# A nanobody on the helical face of a YozE domain

The surface our nanobody covered was a patch of helices and adjoining loops on a YozE SAM-like domain-containing protein from Sphingomonadaceae. It offered a tryptophan, several aliphatic side chains and some glycines, with acidic residues alongside.

Here is the target: MQTEDQYVETRPAFGAWLLKQRDRGDWVEGIADAARADRTFPRDGDTEAVRKRLREMGADGDAFAALEDAELDWMSY

And here is the starting nanobody: QLQLVESGGGLVQAGGSMRLSCAASRNSPPYSMGWHRQAPGKQRELVAKIISRRTNYADSVKGRFTISRDNTKNTVYLQMNSLKVEDTAVYYCAAKLGVYSSYYWGQGTQVTVSS

Predicted structure:
Amino acid sequence: MQTEDQYVETRPAFGAWLLKQRDRGDWVEGIADAARADRTFPRDGDTEAVRKRLREMGADGDAFAALEDAELDWMSY
Amino acid sequence: QLQLVESGGGLVQAGGSMRLSCAASRNSPPYSMGWHRQAPGKQRELVAKIISRRTNYADSVKGRFTISRDNTKNTVYLQMNSLKVEDTAVYYCAAKLGVYSSYYWGQGTQVTVSS
């Protein structure tokens, strides 16, 4: 029990956090699924790197709106 | 590899209501599902779409139409209330399997609103 208190988890890079999003029931799940299928997804990237990758892949406005929700969730992590 | 099976449609008087259904032929829900419509001589236009629990509507139908989804049946519904003659069109179910995929389309169902 006490060893758990000595480890403060830091917020992961946004890309790494997004790749772990599963079974959410919201539209962030869709972009997380797409990210896991992308061999060149910036897994250690910040929000701008991820946004750039979605743009390169031809994401539509719905995907970018979902990304904004993901960023808000990630900032509260 | 995705089939969309539409049901509903037909003739209704102005002011009336109608519900369209569209079932997707797969075990998991598509990324997005929705409805488009095309009136004679006009371009096909988005009516409503749903991604997870988020909805989007054309301005011309806001407050009158409601899109909903039953993920246990992989089915999307369009409840159309306060129908107007201008709503007369062929209504097409549409879906995307993933963020980057192309649209899959149903065969369309005619909705005719008489005054």

Numbering runs sequentially along each chain, without an antibody scheme. At the start, the binder's CDR1 rested at target Gly30, CDR2 lay around Trp27 and Asp62, and CDR3 reached from Gly30 and Ala34 across to the loop carrying Asp60. All structures and effects here were computed and may not match real binding. Each mutant was made from, and compared with, the best design so far, which I'll call the incumbent.

## 1. K96R and V99N

We begin in CDR3, where binder Lys96 formed a salt bridge with target Asp60, and Val99 lay against target Gly30, Ile31 and Ala34. The K96R, V99N mutant was predicted to bind far more weakly than the incumbent. No reliable complex emerged. A polar amide may have suited that nonpolar patch poorly, but either change could have been responsible.

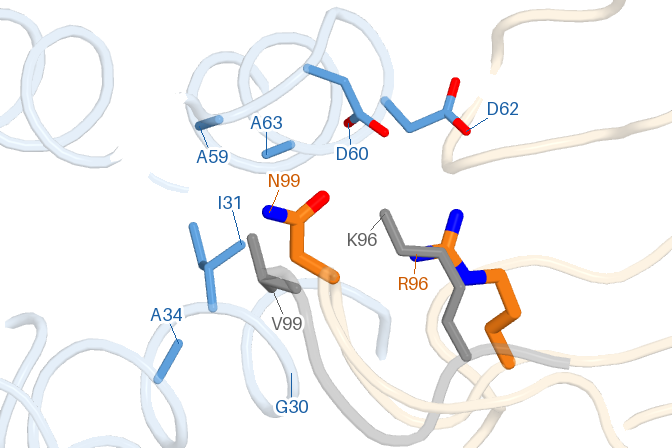
K96R and V99N near target Gly30, Ile31, Ala34 and Asp60, with old side chains gray, new ones orange and target residues blue. Each close-up shows one of several predicted models, with close polar atoms joined by dashes; the description keeps to bonds found in a majority of the models.

## 2. I51G

In CDR2, binder Ile51 touched target Trp27 and Asp62. With I51G, the binder was expected to hold the target much less avidly. It could not be placed with confidence. Glycine has no side chain, so the change probably removed useful hydrophobic packing against the tryptophan.

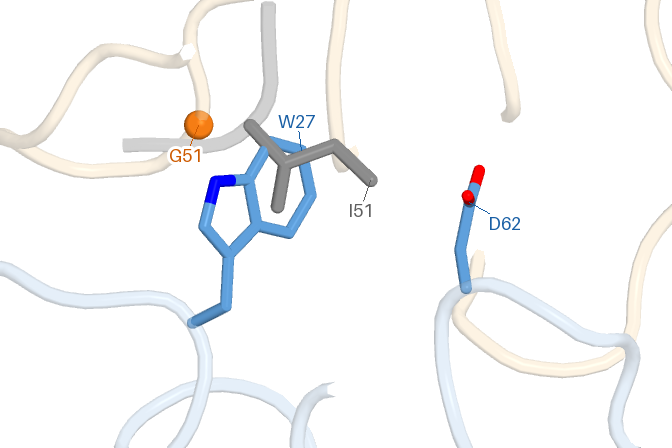
I51G beside target Trp27 and Asp62.

## 3. Y31H

A change was made in CDR1: Y31H, replacing a tyrosine that rested on target Gly30. The predicted outcome for binding was a steep decline. The mutant's position on the target was uncertain, but a smaller, more polar ring plausibly made a poorer cover for this stretch of helix.

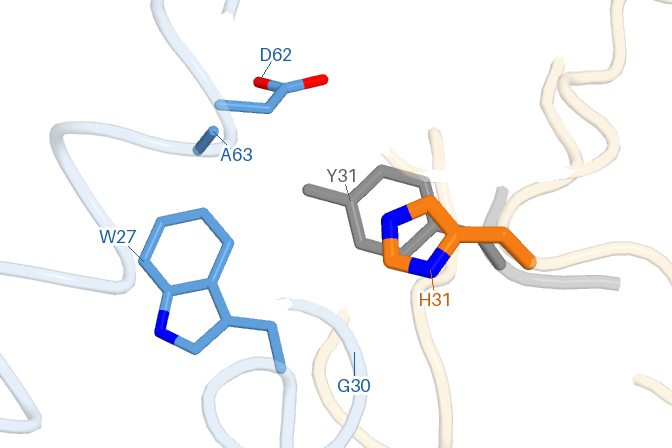
Y31H with target Trp27, Gly30, Asp62 and Ala63.

## 4. I51R

Back in CDR2, I51R put a positive charge where isoleucine had met target Trp27 and Asp62. The mutant was predicted to show far weaker binding than the incumbent. There was no dependable structure to inspect. Presumably any attraction to the aspartate failed to make up for losing a compact, nonpolar side chain.

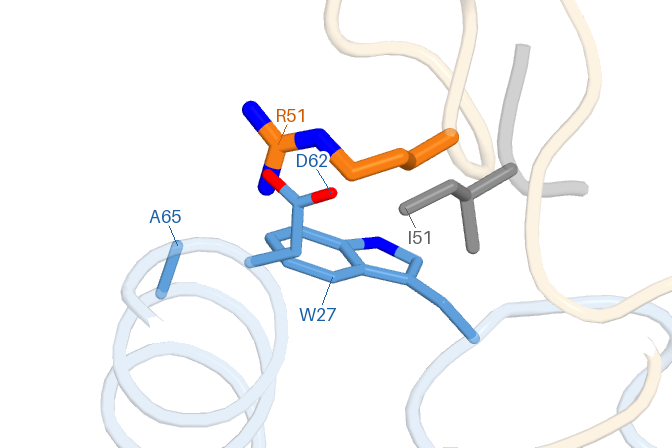
I51R near target Trp27, Asp62 and Ala65.

## 5. Y31F

Now consider removing just the hydroxyl from binder Tyr31, the ring over target Gly30. With Y31F, the binder was expected to bind more avidly, and this mutant became the incumbent.

The phenylalanine kept Gly30 and also reached target Ile31, Ala63 and Ala66. The binder shifted: its Pro29 met target Gly25 and Asp26, its Ser52 left Asp26 and gained Ala66, and its Ile51 left Trp27. Without a hydroxyl needing water or a hydrogen-bond partner, the ring could probably settle further into the nonpolar surface between the helices.

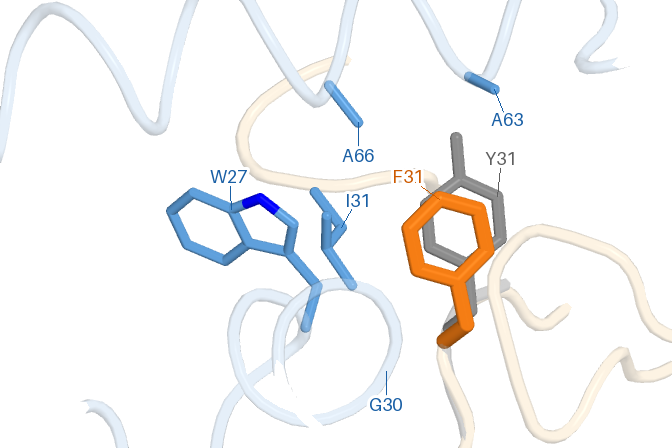
Y31F among target Trp27, Gly30, Ile31, Ala63 and Ala66, with the old binder laid onto the new pose.

## 6. S52G

The next change was S52G, in CDR2. The serine lay against target Trp27, Ala66 and Asp69, and hydrogen-bonded to that aspartate. The computed outcome was a large decline in binding.

Glycine only grazed Trp27. Binder Phe31 traded target Gly30 for Asp62, and binder Val99 lost a backbone hydrogen bond to Gly30. In this arrangement, the serine seemed to help hold the loops in place.

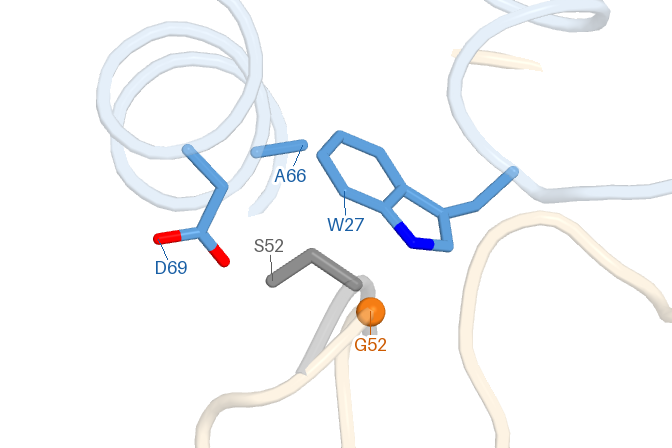
S52G beside target Trp27, Ala66 and Asp69.

## 7. S52I

What about a larger side chain there? S52I offered hydrocarbon to target Trp27, Ala66 and Asp69 in place of serine's hydroxyl. This mutant was predicted to bind much more weakly than the incumbent. It found no convincing placement. Isoleucine's side chain cannot hydrogen-bond to Asp69, and its branching may have crowded the site.

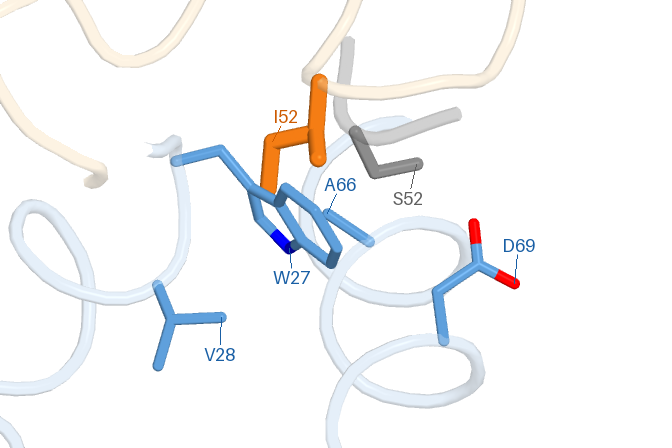
S52I near target Trp27, Val28, Ala66 and Asp69, with the mutant laid onto the earlier design's pose.

## 8. S52V and K96A

This mutant altered both binder Ser52, hydrogen-bonded to target Asp69, and binder Lys96, paired with target Asp60. With S52V and K96A, the binder was expected to bind far less avidly. The complex remained unresolved. Neither new side chain could supply the old polar interaction, a likely cost, though we cannot divide the blame between them.

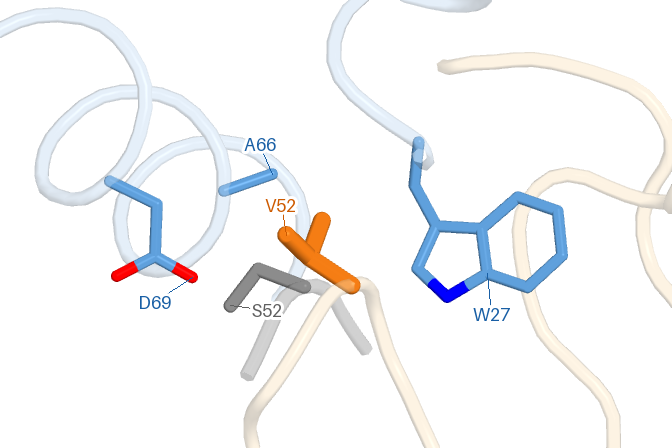
S52V with target Trp27, Ala66 and Asp69.

## 9. S102P

Further along CDR3 came S102P, at a serine with no lasting contact with the target. The predicted outcome for binding was an improvement, and Pro102 joined Phe31 in the incumbent.

Proline made no consistent contact either, although binder Arg53 gained packing against target Asp69. The contacts don't readily explain this result. Proline restricts the backbone, so it may have steadied CDR3 in a useful shape.

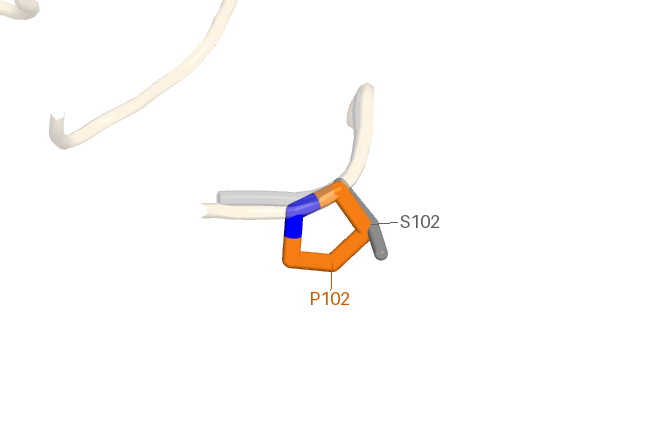
S102P, with no target residue close enough to be drawn.

## 10. R54S

Binder Arg54, in CDR2, now formed salt bridges with target Glu68 and Asp69, and both touched Ala65 and hydrogen-bonded to its backbone. The R54S mutant was predicted to show weaker binding than the incumbent.

Serine scarcely reached Asp69, while the binder's neighboring Arg53 took up a salt bridge with it. That substitute pairing may have cushioned the loss of a long, positive side chain at this acidic edge.

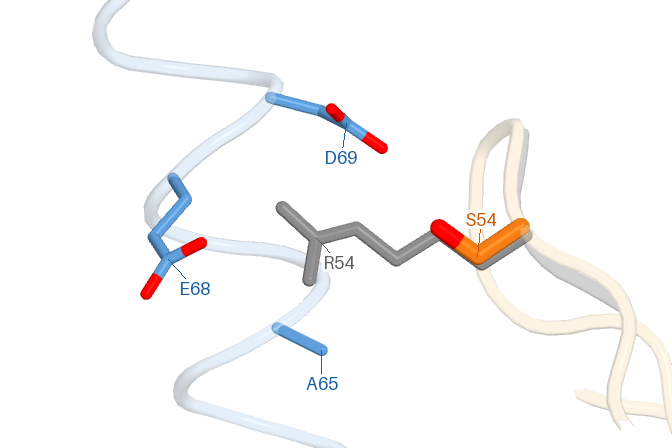
R54S beside target Ala65, Glu68 and Asp69.

## 11. V99L

In CDR3, binder Val99 sat against target Ile31 and Ala63 and shared a backbone hydrogen bond with Gly30. With V99L, the binder was expected to hold on much less tightly.

Leucine touched target Ala34, Leu54 and Ala63, but binder Phe31 lost Gly30 and binder Tyr100 lost Leu54. The longer side chain apparently made its contacts at its neighbors' expense.

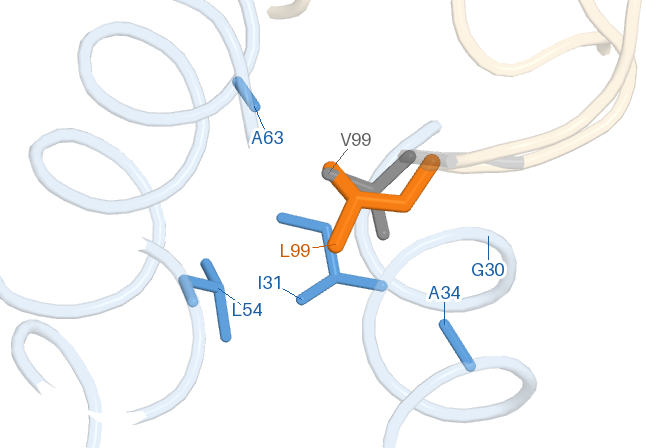
V99L among target Gly30, Ile31, Ala34, Leu54 and Ala63.

## 12. F31W and S52G

Two changes were made together: F31W and S52G. Binder Phe31 had covered target Gly30, Ile31, Ala63 and Ala66, while Ser52 had engaged target Trp27, Ala66 and Asp69. The computed outcome was improved binding, and both were carried forward alongside Pro102.

The binder moved again. Its Trp31 spanned target Trp27, Gly30, Ile31, Asp62 and Ala63, while Gly52 just brushed target Gly25 and Trp27. Binder Ile51 and Arg54 returned to Trp27, Val99 regained target Ala34, and Arg53 let go of target Asp69.

Remember that S52G alone had been very costly in an earlier incumbent. The broad indole may have favored an arrangement that no longer needed the serine. But F31W was never tried alone, so we cannot say whether glycine helped or was merely tolerated.

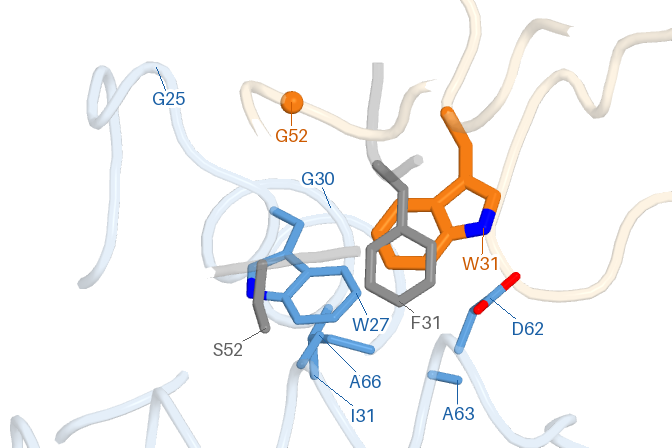
F31W and S52G with target Gly25, Trp27, Gly30, Ile31, Asp62, Ala63 and Ala66.

## 13. R53H

Binder Arg53, in CDR2, now hydrogen-bonded to the backbone of target Gly25. The R53H mutant was predicted to bind about on par with the incumbent, which stayed in place. Histidine also bonded to that backbone, suggesting that a hydrogen-bond donor sufficed here without arginine's length or full charge.

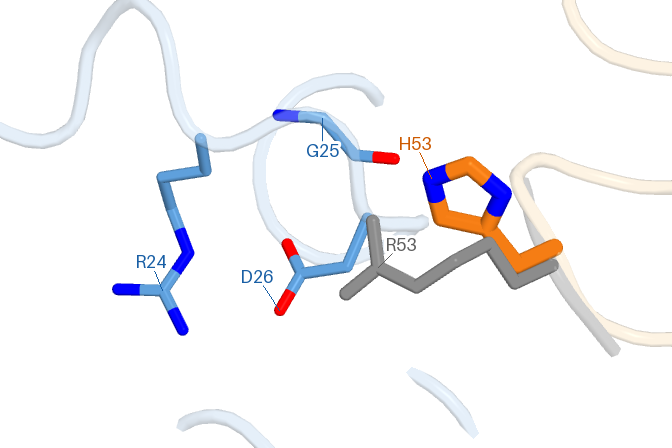
R53H beside target Arg24, Gly25 and Asp26.

## 14. I51G

The change I51G came up again in this new setting, with the binder's isoleucine against target Trp27 and Asp62. With it, the binder was expected to bind far less avidly. Glycine retained only a glancing contact with Trp27. Lost packing was again the likely cause, and consecutive glycines at 51 and 52 may also have loosened CDR2.

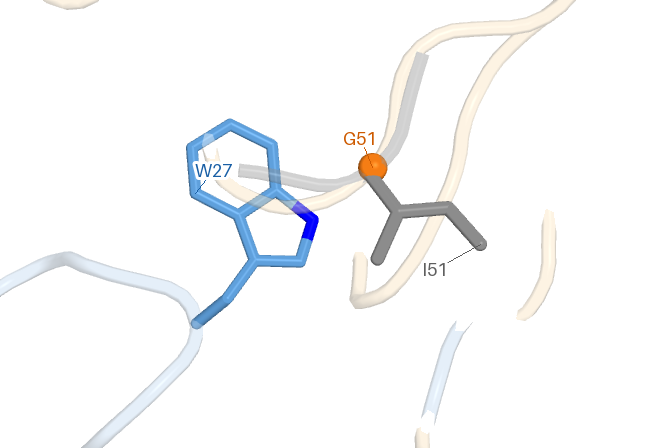
I51G beside target Trp27, with the old binder laid onto the new pose.

## 15. I51F

Another change, I51F, put an aromatic ring in the same spot by target Trp27 and Asp62. The modelled outcome for binding was a sharp decline.

Phenylalanine kept Asp62 but lost Trp27. The binder shifted, its Arg54 also leaving Trp27 as its Trp31 picked up target Ala66. Taken with glycine and arginine, this suggested that the site needed isoleucine's shape as well as its hydrophobicity.

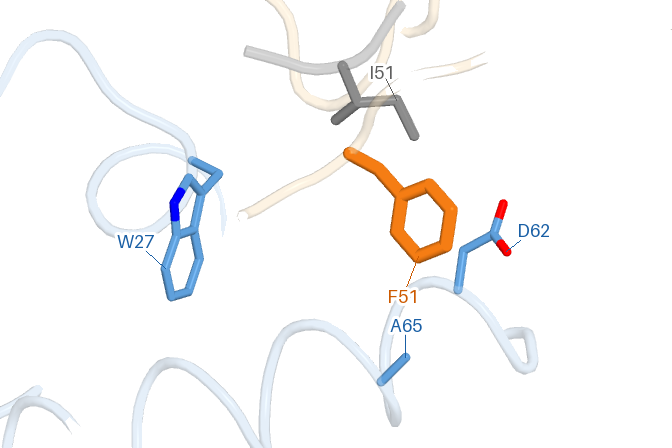
I51F near target Trp27, Asp62 and Ala65.

## 16. V99M

Binder Val99 now rested on target Ile31 and Ala34, and V99M gave it a longer, flexible side chain. The mutant was predicted to show much weaker binding than the incumbent.

Methionine kept those partners and added target Leu54, Ala59 and Ala63, plus a backbone hydrogen bond with Asp60. Yet binder Trp31 lost target Trp27, and binder Tyr100 lost Ala34. Notice that one residue's extra contacts can mislead us: here they probably disturbed the aromatic packing nearby.

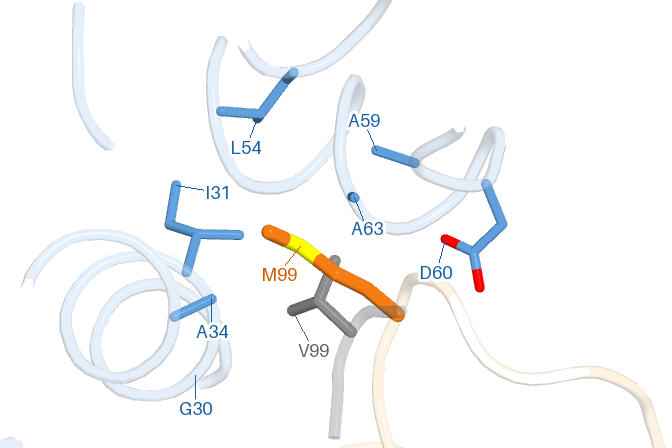
V99M among target Ile31, Ala34, Leu54, Ala59, Asp60 and Ala63.

## 17. W31N and Y100E

Binder Trp31 bridged the helices bearing target Trp27 and Ala63, while Tyr100, in CDR3, covered target Ala34, Met57, Gly58 and Ala59. With W31N and Y100E, the binder was expected to bind much less avidly.

No trustworthy arrangement was found. Smaller polar groups probably covered these surfaces poorly, and glutamate may have been repelled by target Asp60, but the two effects were not separated.

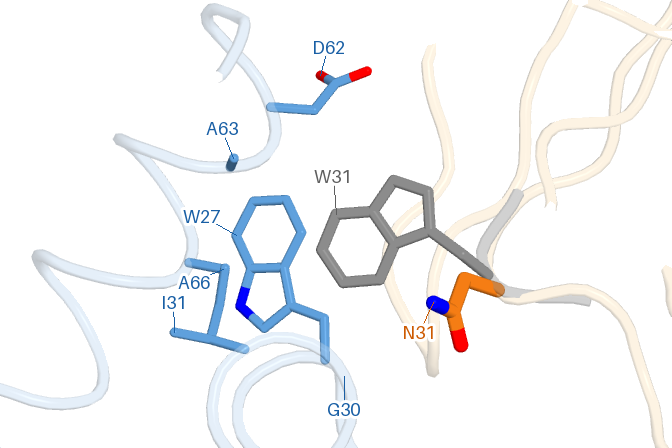
W31N near target Trp27, Gly30, Ile31, Asp62 and Ala63, with the mutant laid onto the earlier design's pose.

## 18. W31L and Y100M

The same binder rings, one between the target's helices and one by its Met57, were changed to nonpolar chains: W31L and Y100M. The predicted outcome was a large drop in binding.

Leucine touched only target Ala66, while methionine kept Met57, Gly58 and Ala59 but lost Ala34. The binder slid, taking its Ile51 and Arg54 off target Trp27. Hydrophobicity alone apparently could not replace broad rings, though neither change can be singled out.

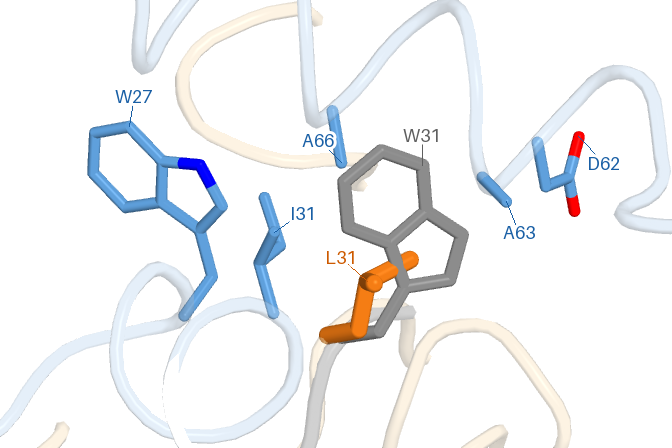
W31L near target Trp27, Ile31, Asp62, Ala63 and Ala66, with the old binder laid onto the new pose.

## 19. V99L

V99L was tried again, now alongside binder Trp31, with the valine touching target Ile31 and Ala34. The mutant was predicted to bind far more weakly than the incumbent. Leucine kept both partners and added target Ala63, so the contacts don't explain the decline. Perhaps the shorter, beta-branched valine better suited the space or the loop's shape.

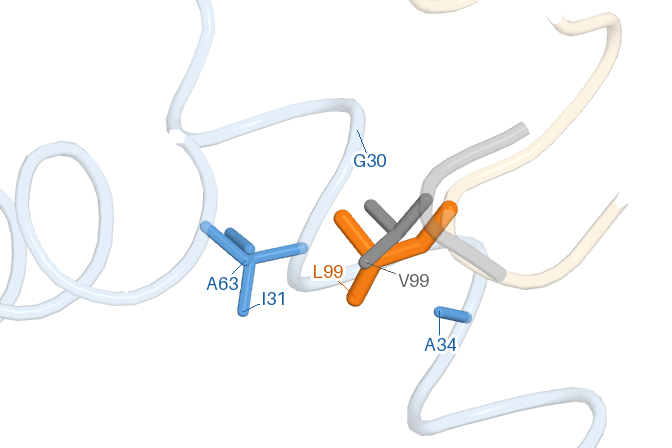
V99L with target Gly30, Ile31, Ala34 and Ala63.

## What this target wants from a binder

The best design overall was mutant 12, carrying Y31W, S52G and S102P relative to the start. Its predicted binding was far better than the starting nanobody's, and its interface was modelled with moderate confidence.

Here is its sequence: QLQLVESGGGLVQAGGSMRLSCAASRNSPPWSMGWHRQAPGKQRELVAKIIGRRTNYADSVKGRFTISRDNTKNTVYLQMNSLKVEDTAVYYCAAKLGVYSPYYWGQGTQVTVSS

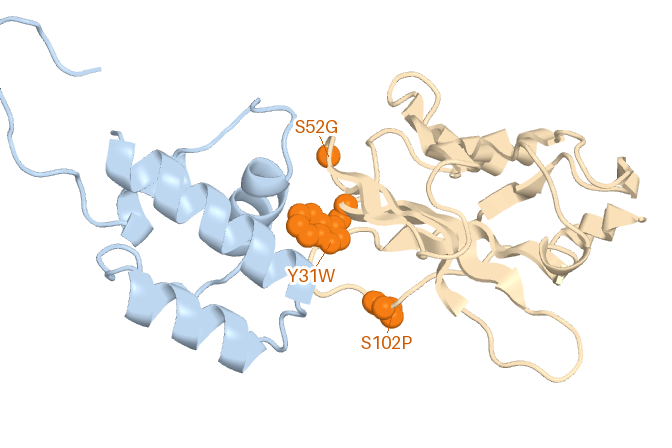
The whole final complex, with the target pale blue, the binder pale orange and the side chains that differ from the start as orange spheres.

So what should you take away? The predictions favored a large, mostly nonpolar aromatic at binder position 31, lying across the target's helices. Around it they favored closely fitted aliphatic side chains: Ile51 against target Trp27 and Asp62, and Val99 against target Ile31 and Ala34. Binder Tyr100 extended the cover toward target Met57, though it was never changed alone.

At the edges, the favored design paired binder Lys49 with target Asp62 and binder Lys96 with target Asp60, neither pairing tested in isolation. Arginine was preferred to serine at binder position 54 when it faced the acidic residues, and it ended up against target Trp27. Position 53 accepted arginine or histidine for its hydrogen bond to the target backbone, and proline was favored at 102 without direct contact.

The predictions argued against smaller polar residues at binder position 31, against glycine, arginine or phenylalanine at 51, and against longer side chains at 99. They favored keeping 52 small, with serine alongside Phe31 and glycine only in the company of Trp31, so a change there had to be judged together with the rest of the interface.